The starting design is a 67-residue minibinder that rests its first and fourth helices against a mostly helical surface of a CZB domain-containing protein from Campylobacter.

Target sequence: MFRENIDSVNENTQNILNQSLNITNEINISNGKIDHINLKLSGYKAILYDKFENIPDHTSCRFGKWFSSSVKDLLADNKNVIEEVSQHHQNVHNGLLKVMDVVKNEHDIKAGIATLKDVENSSKYGFEILLQAIKAVRK

Starting design: SQAEETFRLALSFLPPDAAAMLAGAVGKTPEEQDQTFADARETFKGDPDLVKRIRRFQQIFKEFMLN

Computed backbone of the complex, before any changes:
């Protein structure tokens, strides 16, 4: 009886910790989506208004730091997923740099729009793959 | 969607009346969308820079996003 009460408390405590970790991971994904909306807005400004803002490197953003520190350990058994998400993340930043270049230097609005469409797809697929992988390993 | 949310944020850099007209193209048929953008260009024809921006919004609409 006493041992069973302790085991029940330990199980409930572990469930609460797992739920807290799941919420934290979803918040970090949502923050990444918000940061990418703001980043992609810079691409739209280039195409629509000829406003060319700096695009930061993919290693310096909040999502990139969280991804390499926390997600790498959480998904350690899924290295192919880690690499695929990393590639999509890099494609978002590099694609936006390409949008700036083709619009500013080549005056090619059509190429800018096509590149921005690729950026939107990479952003979508990267977050979809990441969320599914995190859900698959959560407790 | 994220693409629609980003598009609506981009509209915020237009004058409010122009932004409202272009937002009204969402969910229309292609023919109605073309007419909406044409109406917007006619309405704001005294502002060539704004007409240029309306044409670029129409290019994005046609190429990849909002019906």
């Amino acid at each position: 009886m006493f041992r069973e009460n302790i085991d029940s408390v330990n199980e409930n405590t572990q469930n609460i910790l797992n739920q807290s970790l799941n919420i934290t991971n979803e918040i970090n994904i949502s923050n990444g989506k918000i940061d990418h909306i703001n980043l992609k807005l810079s691409g739209y400004k280039a195409i629509l208004y000829d406003k060319f803002e700096n695009i930061p490197d993919h290693t310096s953003c909040r999502f990139g730091k969280w991804f390499s520190s926390s997600v790498k350990d959480l998904l350690a058994d899924n290295k192919n997923v880690i690499e695929e998400v990393s590639q999509h993340h890099q494609n978002v930043h590099n694609g936006l740099l390409k949008v700036m270049d083709v619009v500013k230097n080549e005056h090619d609005i059509k190429a800018g729009i096509a590149t921005l469409k690729d950026v939107e797809n990479s952003s979508k697929y990267g977050f979809e793959i990441l969320l599914q992988a995190i859900k698959a390993v959560r407790k | 969607s994220q693409a629609e949310e980003t598009f609506r944020l981009a509209l915020s850099f237009l004058p409010p009346d122009a932004a409202a007209m272009l937002a009204g193209a969402v969910g229309k048929t292609p023919e109605e969308q073309d007419q909406t953008f044409a109406d917007a260009r006619e309405t704001f024809k005294g502002d060539p820079d704004l007409v240029k921006r309306i044409r670029r919004f129409q290019q994005i609409f046609k190429e990849f996003m909002l019906n």

All structures and outcomes here come from calculation, not from measurement.

On binder helix 1, T6 and F13 lie along the target helix bearing L41, Y44 and Y49. On binder helix 4, I60 sits among target Y44, I47, L48 and I113, while K52 and R56 form salt bridges with target D50. Farther along, binder E63 and F64 meet target K117. Each mutant is compared with the template, the best design up to that point.

## Mutant 1: F13->L

F13->L, in helix 1, is predicted to strengthen binding. The phenylalanine lies against target L41, K45 and Y49. Leucine keeps the first two, adds Y44 and L48, and makes a backbone hydrogen bond to Y49, so a smaller, branched side chain may fit this patch more closely. Elsewhere, binder A10 and F64 gain contacts while Q2 and T6 lose some. This mutant becomes the template.

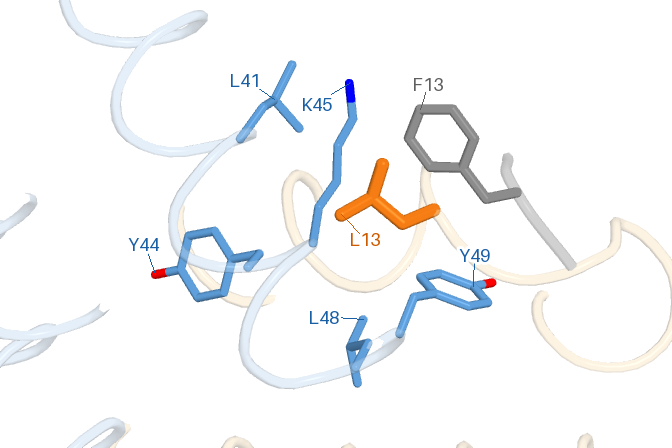
F13->L, with the old side chain in gray, the new in orange, and target L41, Y44, K45, L48 and Y49 in blue. Each close-up shows one of several predicted models, with close polar atoms joined by dashes; some don't hold up in repeat predictions, and the text doesn't count them.

## Mutant 2: L14->V

With L14->V, in the loop after helix 1, predicted binding is reduced. Both side chains only graze target Y49, so the contacts do not explain the loss. The template keeps L14.

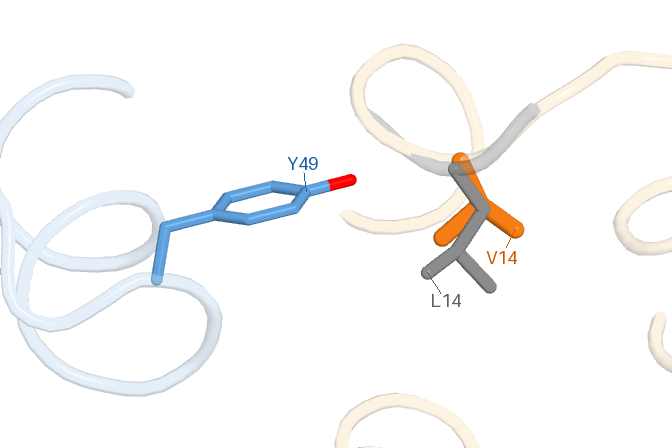
L14->V beside target Y49.

## Mutant 3: A3->G

A3->G, in helix 1, is predicted to be neutral. Neither residue makes a lasting contact with the target, which may be why the methyl group is dispensable. The substitution is not carried forward.

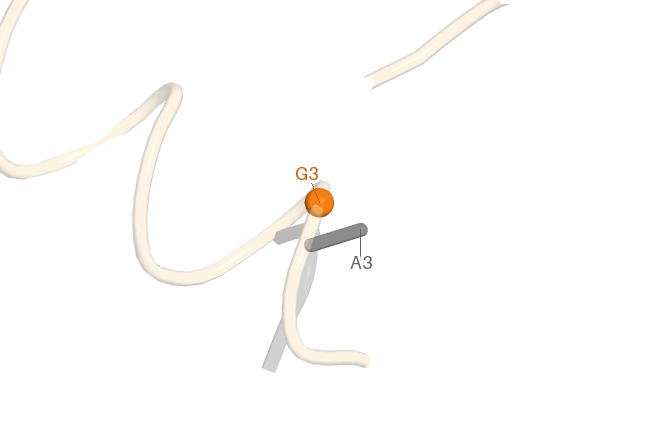
A3->G, with no target residue near enough to draw.

## Mutant 4: R56->M

R56->M, in helix 4, is predicted to weaken binding greatly. Arginine lies against target L48 and I109, forms a salt bridge with D50 and hydrogen-bonds to the I47 backbone. Methionine retains nonpolar contact but can make neither polar interaction, which probably accounts for much of the loss. R56 stays.

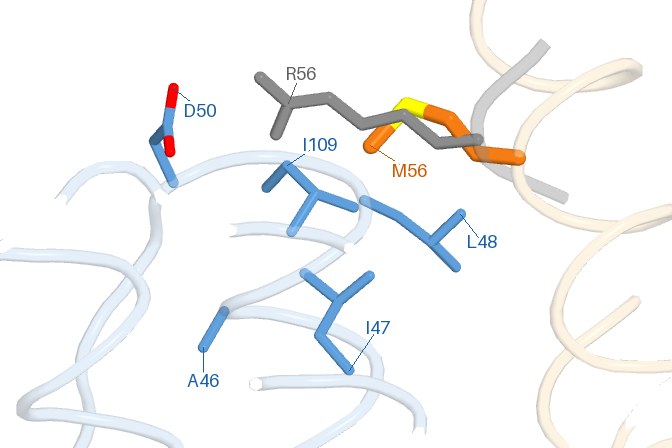
R56->M with target A46, I47, L48, D50 and I109.

## Mutant 5: F64->P

The calculation strongly disfavors F64->P, near the end of helix 4. The phenylalanine rests against target K117 and E120, whereas proline has no consistent partner, and binder E63 also loses target I113. Proline lacks the backbone NH that a helix uses for hydrogen bonding, so distortion may add to the cost of removing the ring. F64 is retained.

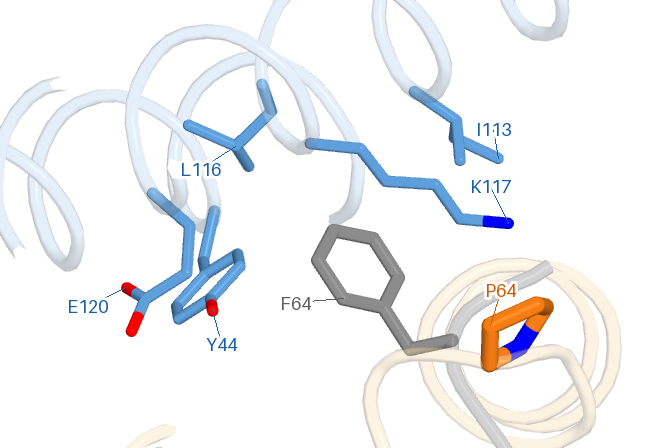
F64->P with target Y44, I113, L116, K117 and E120.

## Mutant 6: R53->E

R53->E, in helix 4, is predicted to be deleterious. Both residues lean on target Y49, but the charge is reversed. A carboxylate may be unwelcome near target D50, although arginine has no salt bridge to it in this template. The template is unchanged.

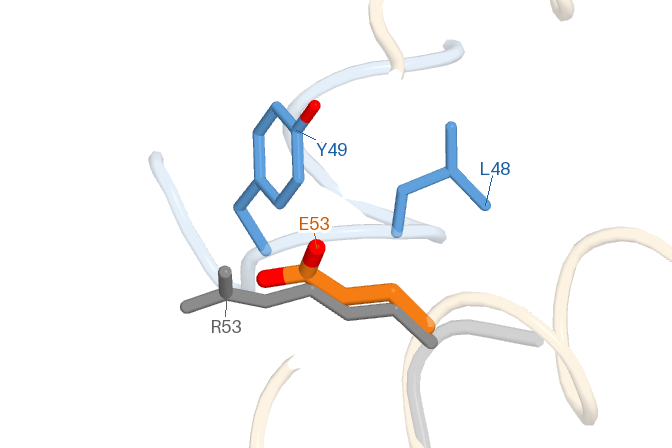
R53->E beside target L48 and Y49.

## Mutant 7: Q2->K

Predicted binding is essentially unchanged by Q2->K, at the start of helix 1. Glutamine touches target E120 and K124, while lysine instead hydrogen-bonds to target N121. The exchange appears roughly even, and the template keeps Q2.

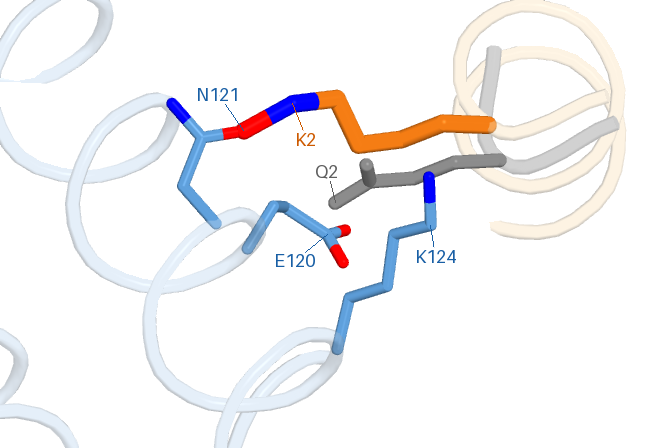
Q2->K with target E120, N121 and K124.

## Mutant 8: A10->F

The helix 1 mutant A10->F is predicted to bind much worse. Alanine sits against target Y44. Phenylalanine reaches both Y44 and L48, but binder I60 loses its own contact with Y44. The ring probably crowds a space suited to a methyl group, so a residue can gain contacts while the interface suffers. A10 stays.

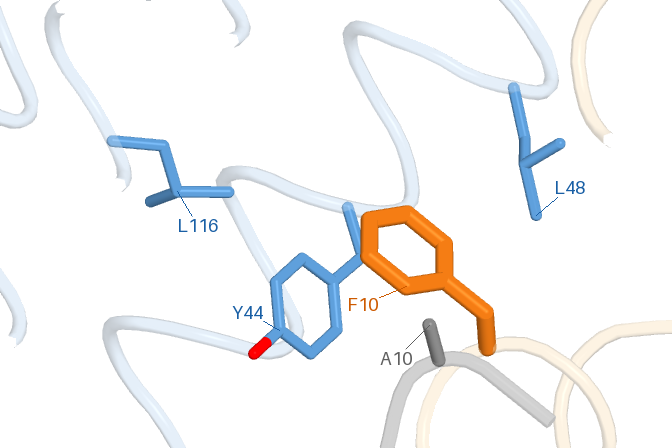
A10->F with target Y44, L48 and L116.

## Mutant 9: R56->L

R56->L is predicted to weaken binding. Leucine keeps only target L48, giving up I109, the D50 salt bridge and the hydrogen bond to I47. Binder L13 and I60 also lose contacts. As with methionine, a nonpolar chain seems unable to replace arginine's charged tip, and R56 remains.

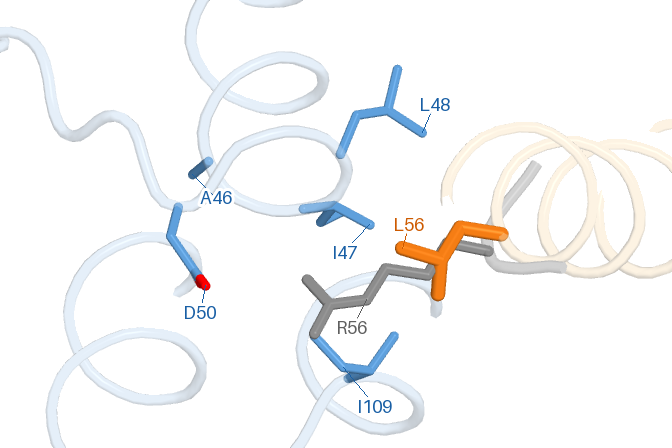
R56->L with target A46, I47, L48, D50 and I109.

## Mutant 10: L14->Y

Predicted binding is sharply reduced by the loop substitution L14->Y. Where leucine brushes target Y49, tyrosine settles against target L48, and binder L13 shifts its packing from L48 to Y49. The ring may displace a well-seated neighbor, but the smaller valine is also disfavored, so bulk alone cannot explain the preference for leucine. L14 is kept.

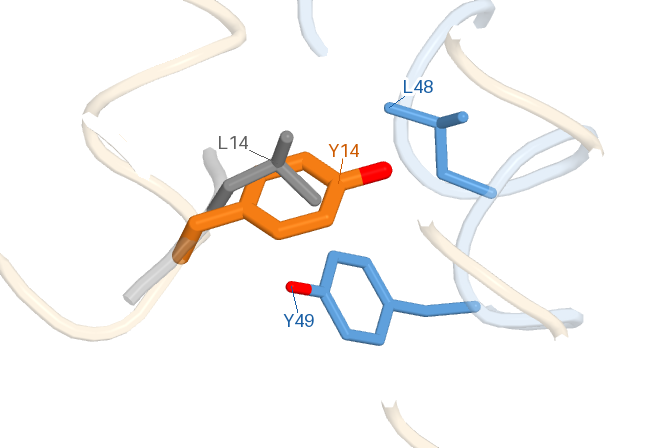
L14->Y beside target L48 and Y49.

## Mutant 11: N67->D

N67->D, at the binder's C terminus, is predicted to be neutral. Asparagine makes only glancing contact with target K117, and aspartate finds no steady partner despite its complementary charge. The template retains N67.

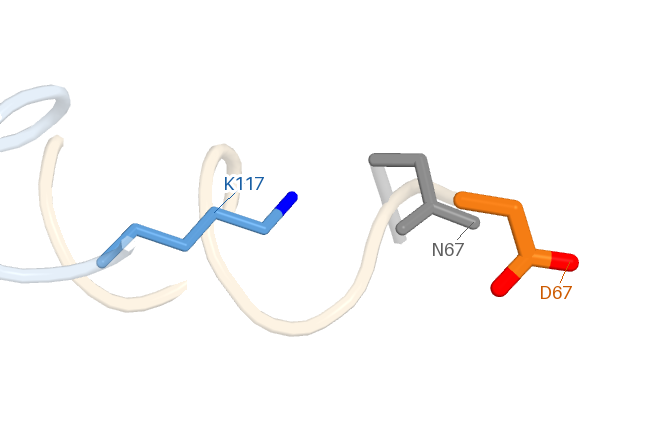
N67->D near target K117.

## Mutant 12: F57->A

F57->A, in helix 4, is favored by the calculation. Both residues only skim target L48, so little direct contact is sacrificed. Elsewhere, binder F64 gains target I113 and binder N67 gains a backbone hydrogen bond to target K117. Removing the ring may let helix 4 settle more comfortably, though the I113 contact also appears in disfavored mutants and is no explanation by itself. This mutant becomes the template, carrying F13->L/F57->A.

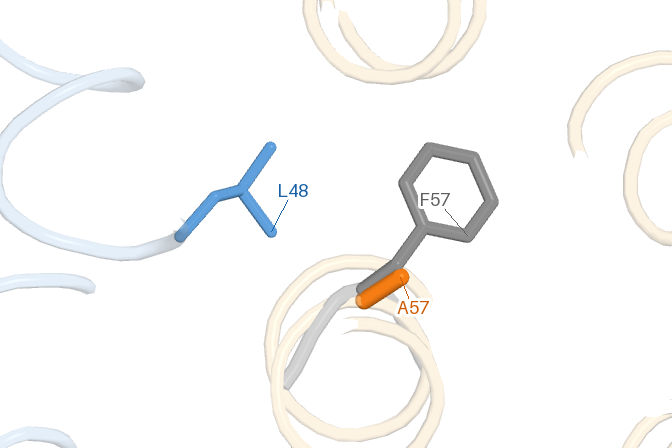
F57->A beside target L48.

## Mutant 13: R53->L

R53->L is predicted to bind worse than the new template. Here arginine packs against target L48 and Y49, hydrogen-bonds to the L48 backbone and forms a salt bridge with D50. Leucine preserves the packing but loses both polar interactions, a likely cause of the decline, although helix 1 contacts also rearrange. R53 stays.

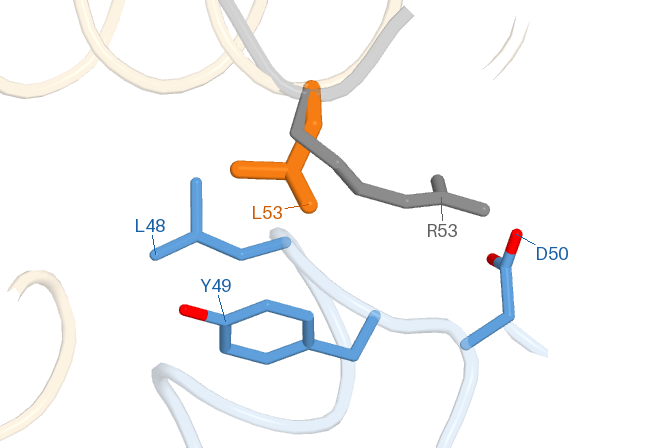
R53->L with target L48, Y49 and D50.

## Mutant 14: R53->Y

The calculation disfavors R53->Y. Tyrosine still covers target L48 and Y49, but its hydroxyl replaces neither the hydrogen bond nor the salt bridge. No other contacts change, which points more directly to those two interactions. The template keeps arginine.

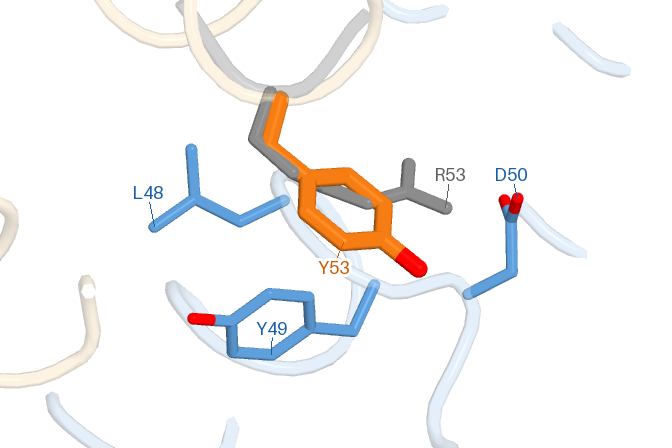
R53->Y with target L48, Y49 and D50.

## Mutant 15: R53->K

With R53->K, predicted binding is reduced. Lysine keeps the positive charge and the packing against target L48 and Y49, yet bonds with neither D50 nor the L48 backbone. Arginine's broad guanidinium group, with several hydrogen-bond donors, seems better shaped to reach both at once, and it is retained.

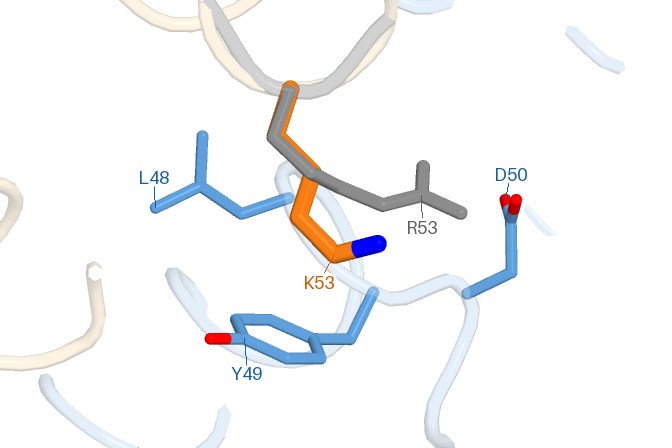
R53->K with target L48, Y49 and D50.

## Mutant 16: R53->W

R53->W is predicted to be deleterious. Tryptophan contacts only target Y49, losing L48 and D50. Binder L13 gains packing against Y49, but neither this nor the large ring appears to offset the missing polar interactions. The template is unchanged.

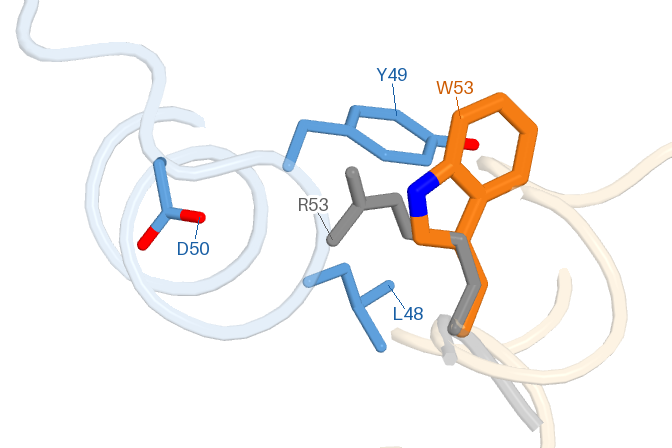
R53->W with target L48, Y49 and D50.

## Mutant 17: I60->H

I60->H, in helix 4, is predicted to weaken binding severely. Isoleucine nestles among target Y44, I47, L48 and I113, while histidine keeps only Y44. Binder N67 also loses its hydrogen bond to target K117. A flat, polar ring is probably a poor match for this hydrophobic cluster. I60 remains.

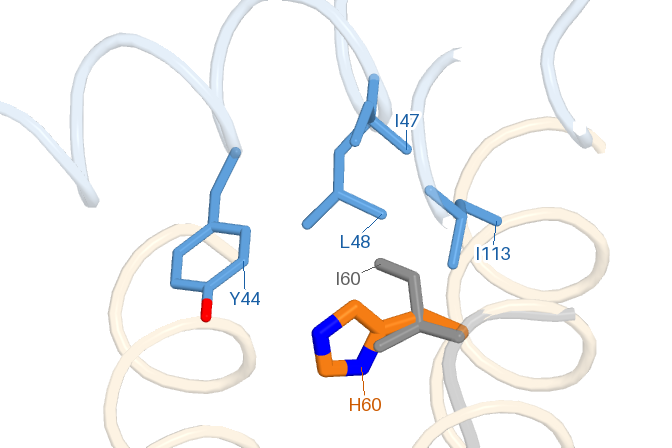
I60->H with target Y44, I47, L48 and I113.

## Mutant 18: Q59->E

Q59->E, in helix 4, leaves predicted binding about the same. Glutamine lightly touches target I109 and I113, and glutamate just brushes K110 and I113 without forming a salt bridge. The position appears peripheral, and the substitution is not adopted.

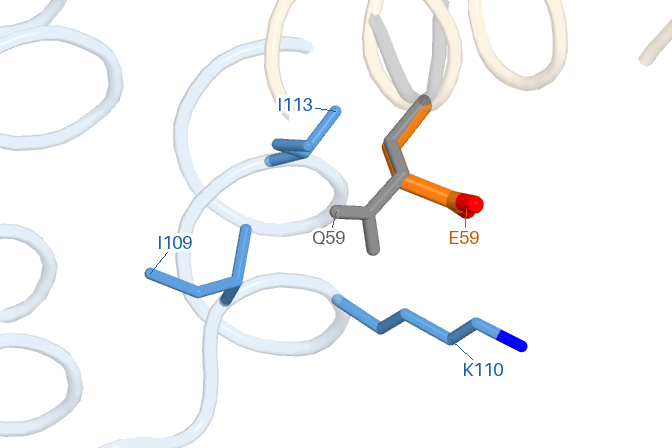
Q59->E with target I109, K110 and I113.

## What the target wants

The best design in the series is F13->L/F57->A. It is predicted to bind far better than the starting design, and its interface is modelled with confidence.

Final design: SQAEETFRLALSLLPPDAAAMLAGAVGKTPEEQDQTFADARETFKGDPDLVKRIRRAQQIFKEFMLN

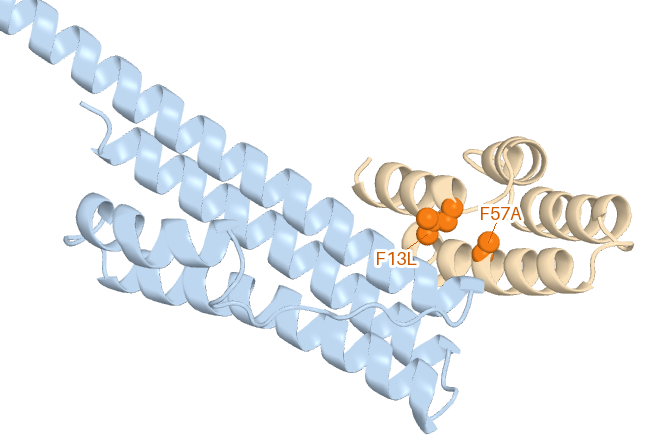
The final complex, with the target in pale blue, the binder in pale orange and the F13->L/F57->A side chains as orange spheres.

The predictions favor compact nonpolar side chains around target Y44 and L48. On the binder, that means isoleucine at 60, leucine at 13, and alanine rather than phenylalanine at 10 and 57. Binder F64 extends the packing toward target I113, L116, K117 and E120. Leucine is also preferred at binder position 14, for less clear reasons.

Beside this core, the calculation favors arginine at binder positions 53 and 56, each pairing with target D50 and hydrogen-bonding to the target backbone. Even lysine falls short at 53. The substitutions tried at binder positions 2, 3, 59 and 67 make little predicted difference. The changes to avoid, by these predictions, are replacing either arginine, placing a large ring at 10 or 14, putting a polar ring at 60 and introducing proline at 64.